# A minibinder at the strand edge of a UBP-type domain

Our target is a UBP-type domain-containing protein from the Terrabacteria group, possibly just one domain of it: MGEAREVEPSTTEGCEDCLRTGGTWVHLRECLSCGHIGCCDSSPNRHAAAHARAESGHDLARSFEPGEDWAWCYADQLLLLPVR

We start from this 74-residue minibinder: PEVVYILKRKNFTLIVERMKDGTYIFRLINKKGDERTMQFFPETRTGKLGDNPKVDKNLMILLVYTYAKKYLFQ

In silico complex, binder last:
Amino acid sequence: MGEAREVEPSTTEGCEDCLRTGGTWVHLRECLSCGHIGCCDSSPNRHAAAHARAESGHDLARSFEPGEDWAWCYADQLLLLPVR
Amino acid sequence: PEVVYILKRKNFTLIVERMKDGTYIFRLINKKGDERTMQFFPETRTGKLGDNPKVDKNLMILLVYTYAKKYLFQ
Repeated sequence: MGEAREVEPSTTEGCEDCLRTGGTWVHLRECLSCGHIGCCDSSPNRHAAAHARAESGHDLARSFEPGEDWAWCYADQLLLLPVR
Repeated sequence: PEVVYILKRKNFTLIVERMKDGTYIFRLINKKGDERTMQFFPETRTGKLGDNPKVDKNLMILLVYTYAKKYLFQ
């Protein structure tokens, strides 16, 4: 515990792009490369996926919803669950 | 393969199959009959999503996550 560096989320208030533009979201994802908080693919704007496409190597995001500890790789379309 | 779980809801059906090699196939079928799959590997705790954008990705993820937490992990 504590050996890997955690990425600080850019905000805890919602999808940062939607907050800037007045958009809405369903669920949130955190980019594990930089902490970008974007809306999920069920949301109108799908900012988390757009971030992964726009930022080279930023393929991995975790759910930013309470009680959910899974991650998603956009490049591989791969679900990852915690090992513990 | 052995069907180990079926969940029927108004807008979808989920069928879970356990394969002889210990992996699972999650089959998600929407009201129109479109099907999307996820192959789940318990040993690595990963799920590979199949290519059918007509079936909601996030619904599949949440169904697989919920099933795995309840029946496969603690």

The site centers on a target strand running from Gln77 to Leu80, with Trp70, Trp72 and Leu81 nearby and a polar patch around Arg29, Asp41 and Ser42. The binder lays its fifth strand alongside the target strand and rests its helix against the tryptophans.

All the structures and effects we discuss are computed predictions, plausible but untested by experiment. We compare each mutant with the parent sequence, meaning the best design up to that point. Replacements are always in the binder.

## Around the target's Leu81

Under R45E, the predicted affinity of this binder moves sharply downward. The binder's Arg45 pairs backbones with the target's Leu81, lies against Leu81 and Val83, and hydrogen-bonds to the backbone of Pro82 and Val83. With glutamate, the model cannot place the binder reliably. A shorter, negative side chain presumably cannot stand in for arginine's reach and hydrogen-bond donors.

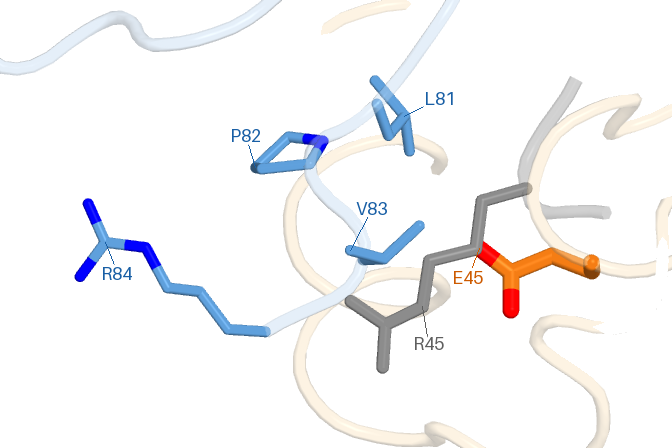
R45E overlaid on the parent pose near the target's Leu81 to Arg84, with the old side chain gray, the new one orange and target residues blue. In every panel, a dashed line is a polar contact in that particular model; the discussion ignores those that don't recur across predictions.

For F73L, the model reports improved binding to the target. Both phenylalanine and leucine in this binder loop rest against the target's Leu81, so the contacts do not explain the gain, though the smaller side chain may fit more comfortably. Leu73 joins the parent sequence.

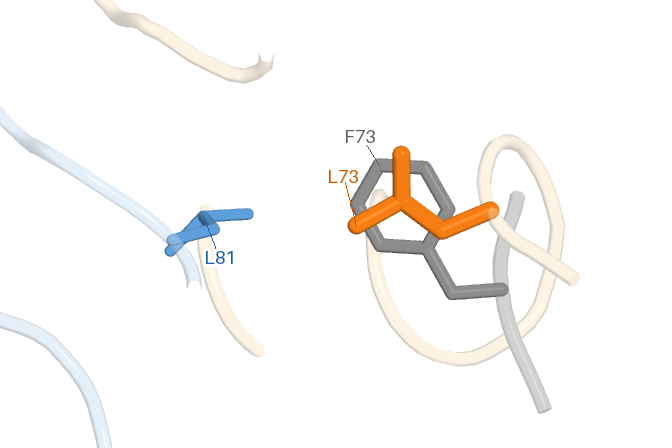
F73L beside the target's Leu81.

## The helix and its neighboring loops

With Y65I/Q74E, the predicted verdict is that binding worsens. The binder's Tyr65 lies across the target's Glu68, Asp69, Trp70 and Leu81, hydrogen-bonding to Asp69 and to the backbone of Gly67 and Asp69. Isoleucine reaches Trp70, Leu79 and Leu81 but makes none of those bonds, and the binder's Val64 and Leu73 lose their contacts too. Position 74 only grazes the target's Arg84 either way, so I suspect the missing tyrosine.

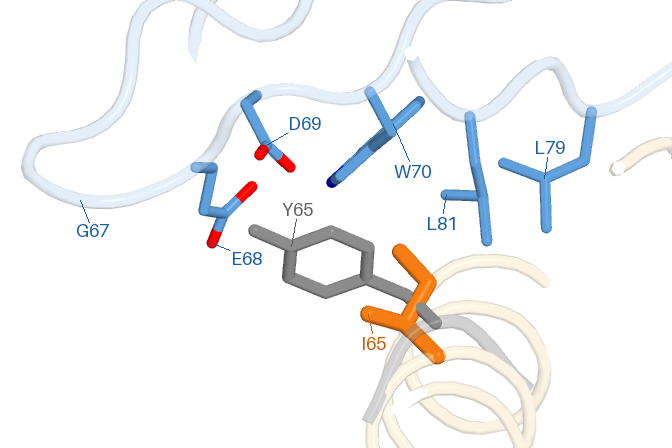
Y65I with the target's Gly67 to Trp70, Leu79 and Leu81.

Incorporating D51E is expected to leave affinity about the same. The binder's Asp51 now just brushes the target's Gln77, and glutamate finds no steady partner. There seems to be little to lose here, and we keep the parent sequence.

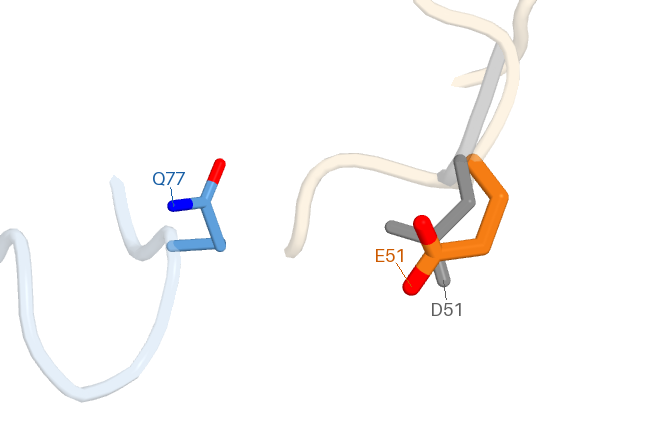
D51E near the target's Gln77.

Engagement of the target by the F40M/Y65F mutant is predicted to wane steeply. Methionine at binder position 40 still meets the target's Leu81. Phe65 still covers the target's Glu68 to Trp70, but loses Leu81 and, lacking a hydroxyl, the hydrogen bonds. The pose shifts, and the binder's Arg45 lets go of the target's Pro82. The hydroxyl may help position the binder, although Met40 could share the blame.

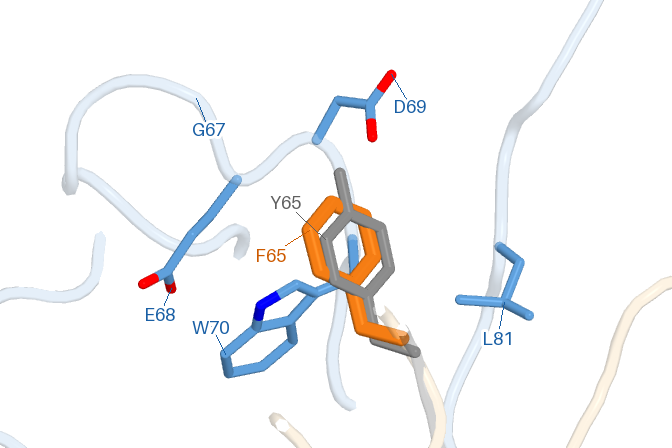
Y65F with the target's Gly67 to Trp70 and Leu81.

Under L49T/D56T, modelled affinity falls a long way. In the parent sequence, Leu49 leans on the target's Trp72 and pairs backbones with Gln77, while Asp56 hardly reaches the target's Ser42. The mutant has no dependable placement. Losing leucine's hydrophobic cover over the tryptophan is the likelier cause, but the replacements are not separated.

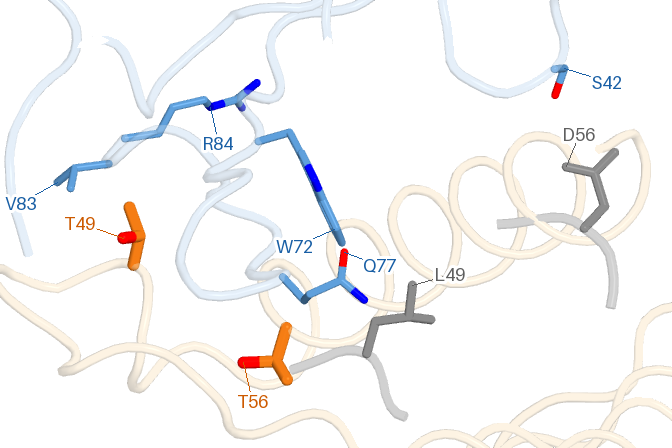
L49T/D56T overlaid on the parent pose, with the target's Ser42, Trp72 and Gln77.

The model's answer for I61V/Y65V is impaired binding. The binder's Ile61 spans the target's Trp70 and Trp72, whereas the shorter valine reaches only Trp70. Val65 touches the target's Trp70, Leu79 and Leu81 but gives up tyrosine's hydrogen bonds. A new bond from the binder's Asn58 to the target's His27 apparently cannot compensate.

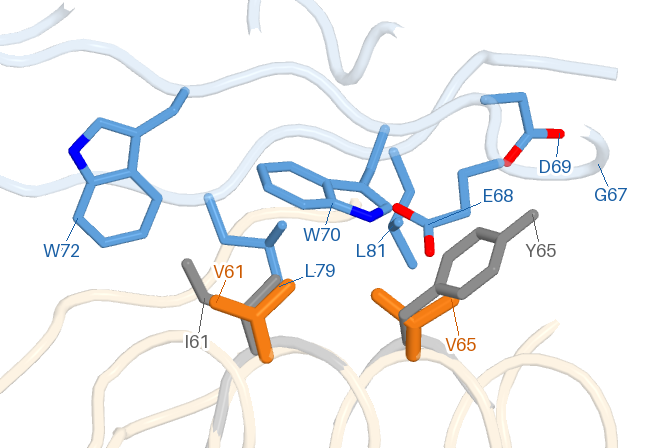
I61V/Y65V with the target's Gly67 to Trp70, Trp72, Leu79 and Leu81.

## The polar patch and the surfaces beside it

For K57L, the computed verdict is worse binding. Lysine does double duty here: its carbon chain lies against the target's Trp72, and its charged tip forms a salt bridge with Asp41. Leucine keeps only the tryptophan contact. Even with the binder's Asn58 gaining contacts to the target's His27 and Ser42, the design declines, which suggests that the salt bridge matters.

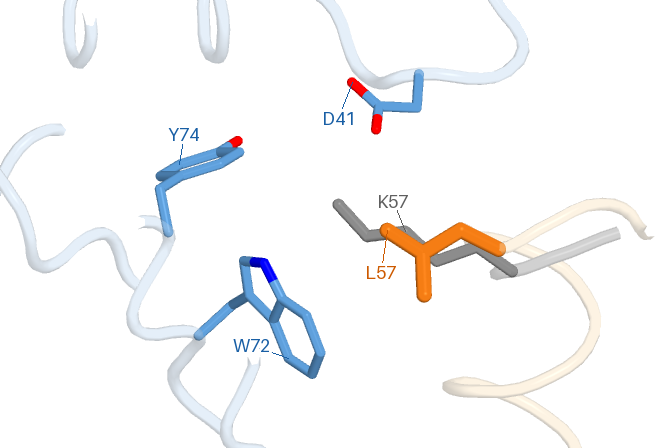
K57L with the target's Asp41, Trp72 and Tyr74.

Incorporating F40D/N58H is predicted to reduce affinity greatly. In the parent sequence, Phe40 covers the target's Leu81, and Asn58 hydrogen-bonds to its Arg29 and Ser42. The mutant settles into no trustworthy arrangement. A charge against leucine could be costly, and so could a bulky ring in the polar patch.

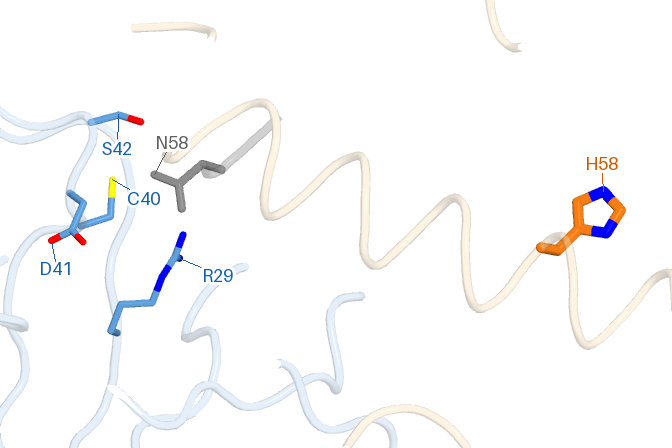
N58H overlaid on the parent pose, with the target's Arg29 and Cys40 to Ser42.

Engagement by the T46M/N58D mutant intensifies in the model. Where the binder's Thr46 touches the target's Leu78, methionine reaches Leu80 as well. Asp58 turns asparagine's hydrogen bond with the target's Arg29 into a salt bridge, keeps the bond to Ser42, contacts Cys40 and accepts hydrogen bonds from the backbone of Asp41 and Ser42. A carboxylate is well suited to such a cluster of donors. Either replacement could contribute, and both enter the parent sequence.

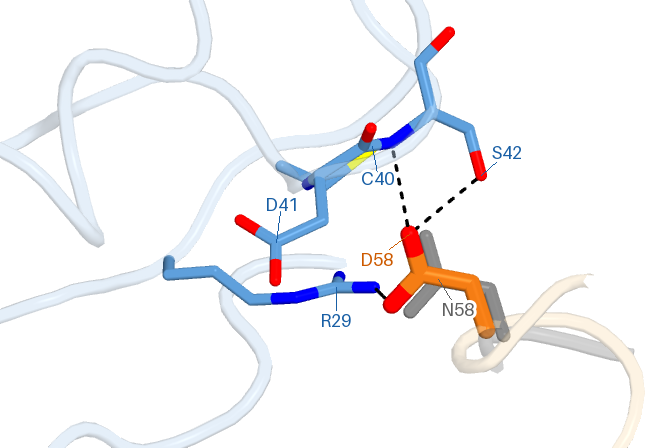
N58D with the target's Arg29 and Cys40 to Ser42.

## The paired strand and the helix alongside

Under R45E/D51E, predicted affinity drops heavily. The model finds no convincing complex to replace the one in which the binder's Arg45 holds the target's Leu81 to Val83. Asp51 only skims the target's Gln77. Since D51E alone is neutral and R45E alone is very damaging in earlier parents, the arginine probably accounts for this.

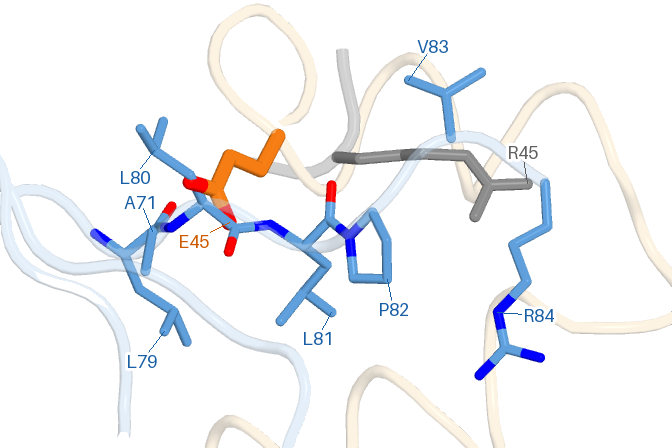
R45E overlaid on the parent pose, with the target's Leu79 to Arg84.

For V64L/Y65D, the model indicates weaker binding. Leucine at binder position 64 preserves valine's contact with the target's Leu79. Asp65 still touches the target's Trp70, but trades tyrosine's hydrogen bonds for a negative charge close to Asp69, which is likely repulsive. The binder's Lys48 also loses its bond to the backbone of the target's Asp76.

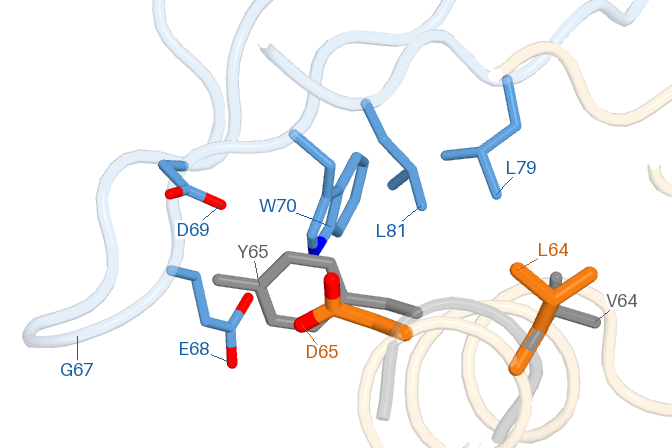
V64L/Y65D with the target's Gly67 to Trp70, Leu79 and Leu81.

The predicted verdict on R45V/I61F is much worse binding. No reliable pose emerges. Valine cannot supply the binder's Arg45 side-chain bond to the target's Pro82, and phenylalanine may crowd the place where Ile61 meets the target's Trp70 and Trp72. We cannot apportion the loss.

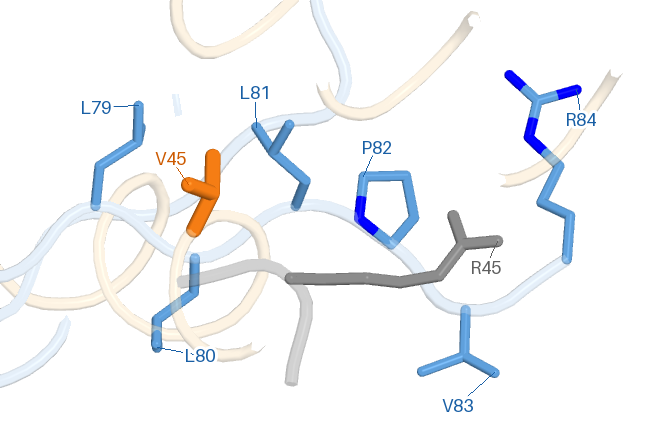
R45V overlaid on the parent pose, with the target's Leu79 to Arg84.

Incorporating M46T/D56S should, by the model, leave affinity essentially unaltered. Threonine keeps the target's Leu78 but loses Leu80, and serine makes only glancing contact with the target's Ser42, to which Asp56 now hydrogen-bonds. Both contacts look dispensable, hinting that Asp58 supplies most of the earlier gain. The parent sequence stays.

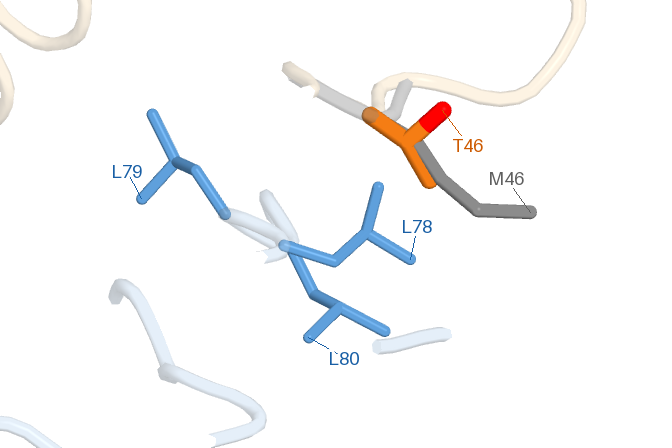
M46T with the target's Leu78 to Leu80.

Modelled engagement by the K48P/L49G mutant fades drastically. The binder's Lys48 normally lies along the target's Leu78 and bonds to the Asp76 backbone, while Leu49 pairs with Gln77 and covers Trp72. The mutant cannot be positioned with any assurance. Proline lacks a backbone NH and glycine lacks a side chain, so together they probably unsettle the strand and strip its packing.

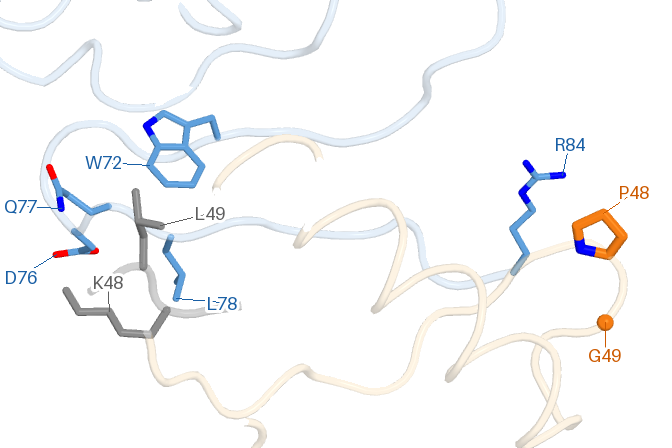
K48P/L49G overlaid on the parent pose, with the target's Trp72 and Asp76 to Leu78.

Under G47N, computed affinity plunges. The binder's Gly47 pairs backbones with the target's Leu79, in the middle of the shared strand edge, and with asparagine the binding mode becomes uncertain. My reading is that the chains approach too closely here to accommodate this side chain.

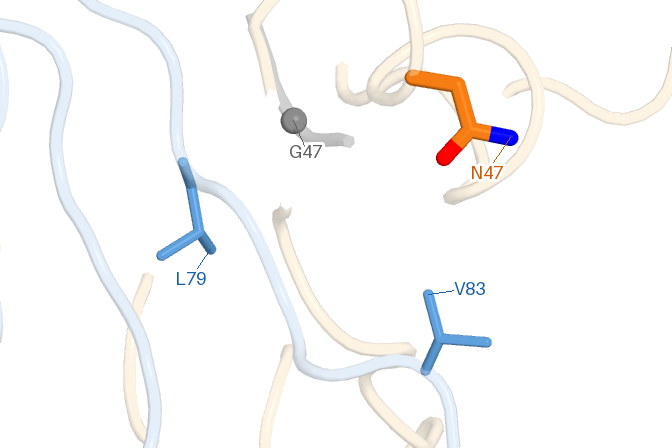
G47N overlaid on the parent pose, with the target's Leu79 and Val83.

## Facing the target's Arg29 and Asp41

For M46Q/D58N, the model predicts impaired binding. Glutamine touches the target's Leu78 and Leu80, just as methionine does. Asn58 still hydrogen-bonds to the target's Arg29 and Ser42, but forfeits the salt bridge, the Cys40 contact and the backbone bonds. That again points to the aspartate, though a polar glutamine beside leucines could also carry a cost.

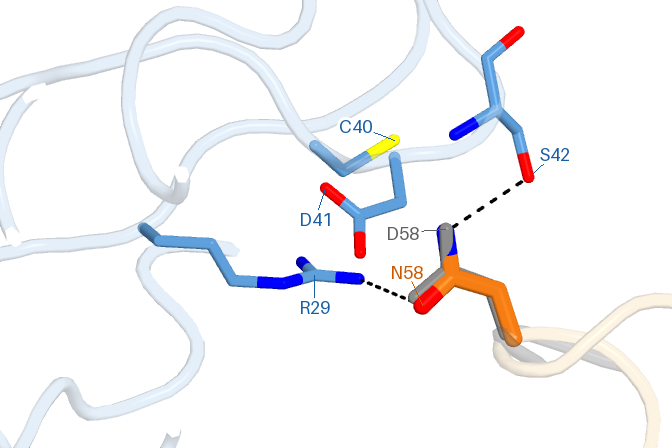
D58N with the target's Arg29 and Cys40 to Ser42.

With D51N/K57Y, the predicted verdict is poorer binding. Binder position 51 remains at the fringe of the target's Gln77. Tyr57 retains lysine's contacts with the target's Asp41 and Trp72, but offers a neutral hydrogen bond in place of the salt bridge. The binder's Leu49 gains side-chain contact with Gln77, apparently too little to offset this. As with K57L, the missing charge is the likely explanation.

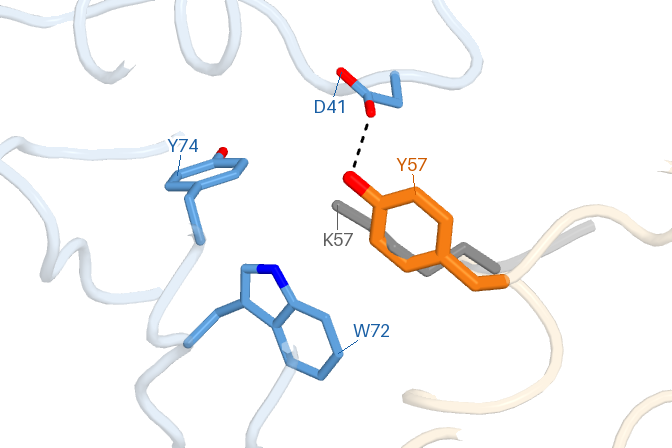
K57Y with the target's Asp41, Trp72 and Tyr74.

## What this target wants

The best design carries T46M/N58D/F73L. Its modelled interface is confident, and it is predicted to bind far better than the starting design: PEVVYILKRKNFTLIVERMKDGTYIFRLINKKGDERTMQFFPETRMGKLGDNPKVDKDLMILLVYTYAKKYLLQ

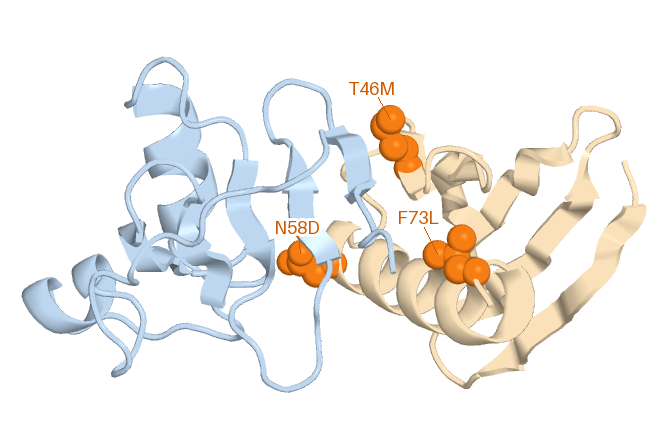
The final complex, with the target pale blue, the binder pale orange and side chains that differ from the start as orange spheres.

The predictions favor an intact strand pairing, with binder positions 45, 47 and 49 facing the target's Leu81, Leu79 and Gln77. That means arginine at 45 to reach the backbone beyond, glycine at 47 and a hydrophobic leucine at 49.

They also favor nonpolar cover: the binder's Phe40 and Leu73 against the target's Leu81, Met38 and Val64 against Leu79, and Ile61 across both tryptophans. Tyrosine at 65 combines packing with hydrogen bonds to the target's Gly67 to Asp69 loop, although every replacement there comes with a second change.

At the polar patch, the model prefers complementary charges, with the binder's Lys57 facing the target's Asp41 and Asp58 facing Arg29. Binder positions 46, 51 and 56 appear to tolerate at least modest changes.

What the predictions suggest avoiding is a side chain at 47, strand-breaking residues at 48 and 49, a negative charge at 40, 45 or 65, and any trade of either salt bridge for a neutral contact.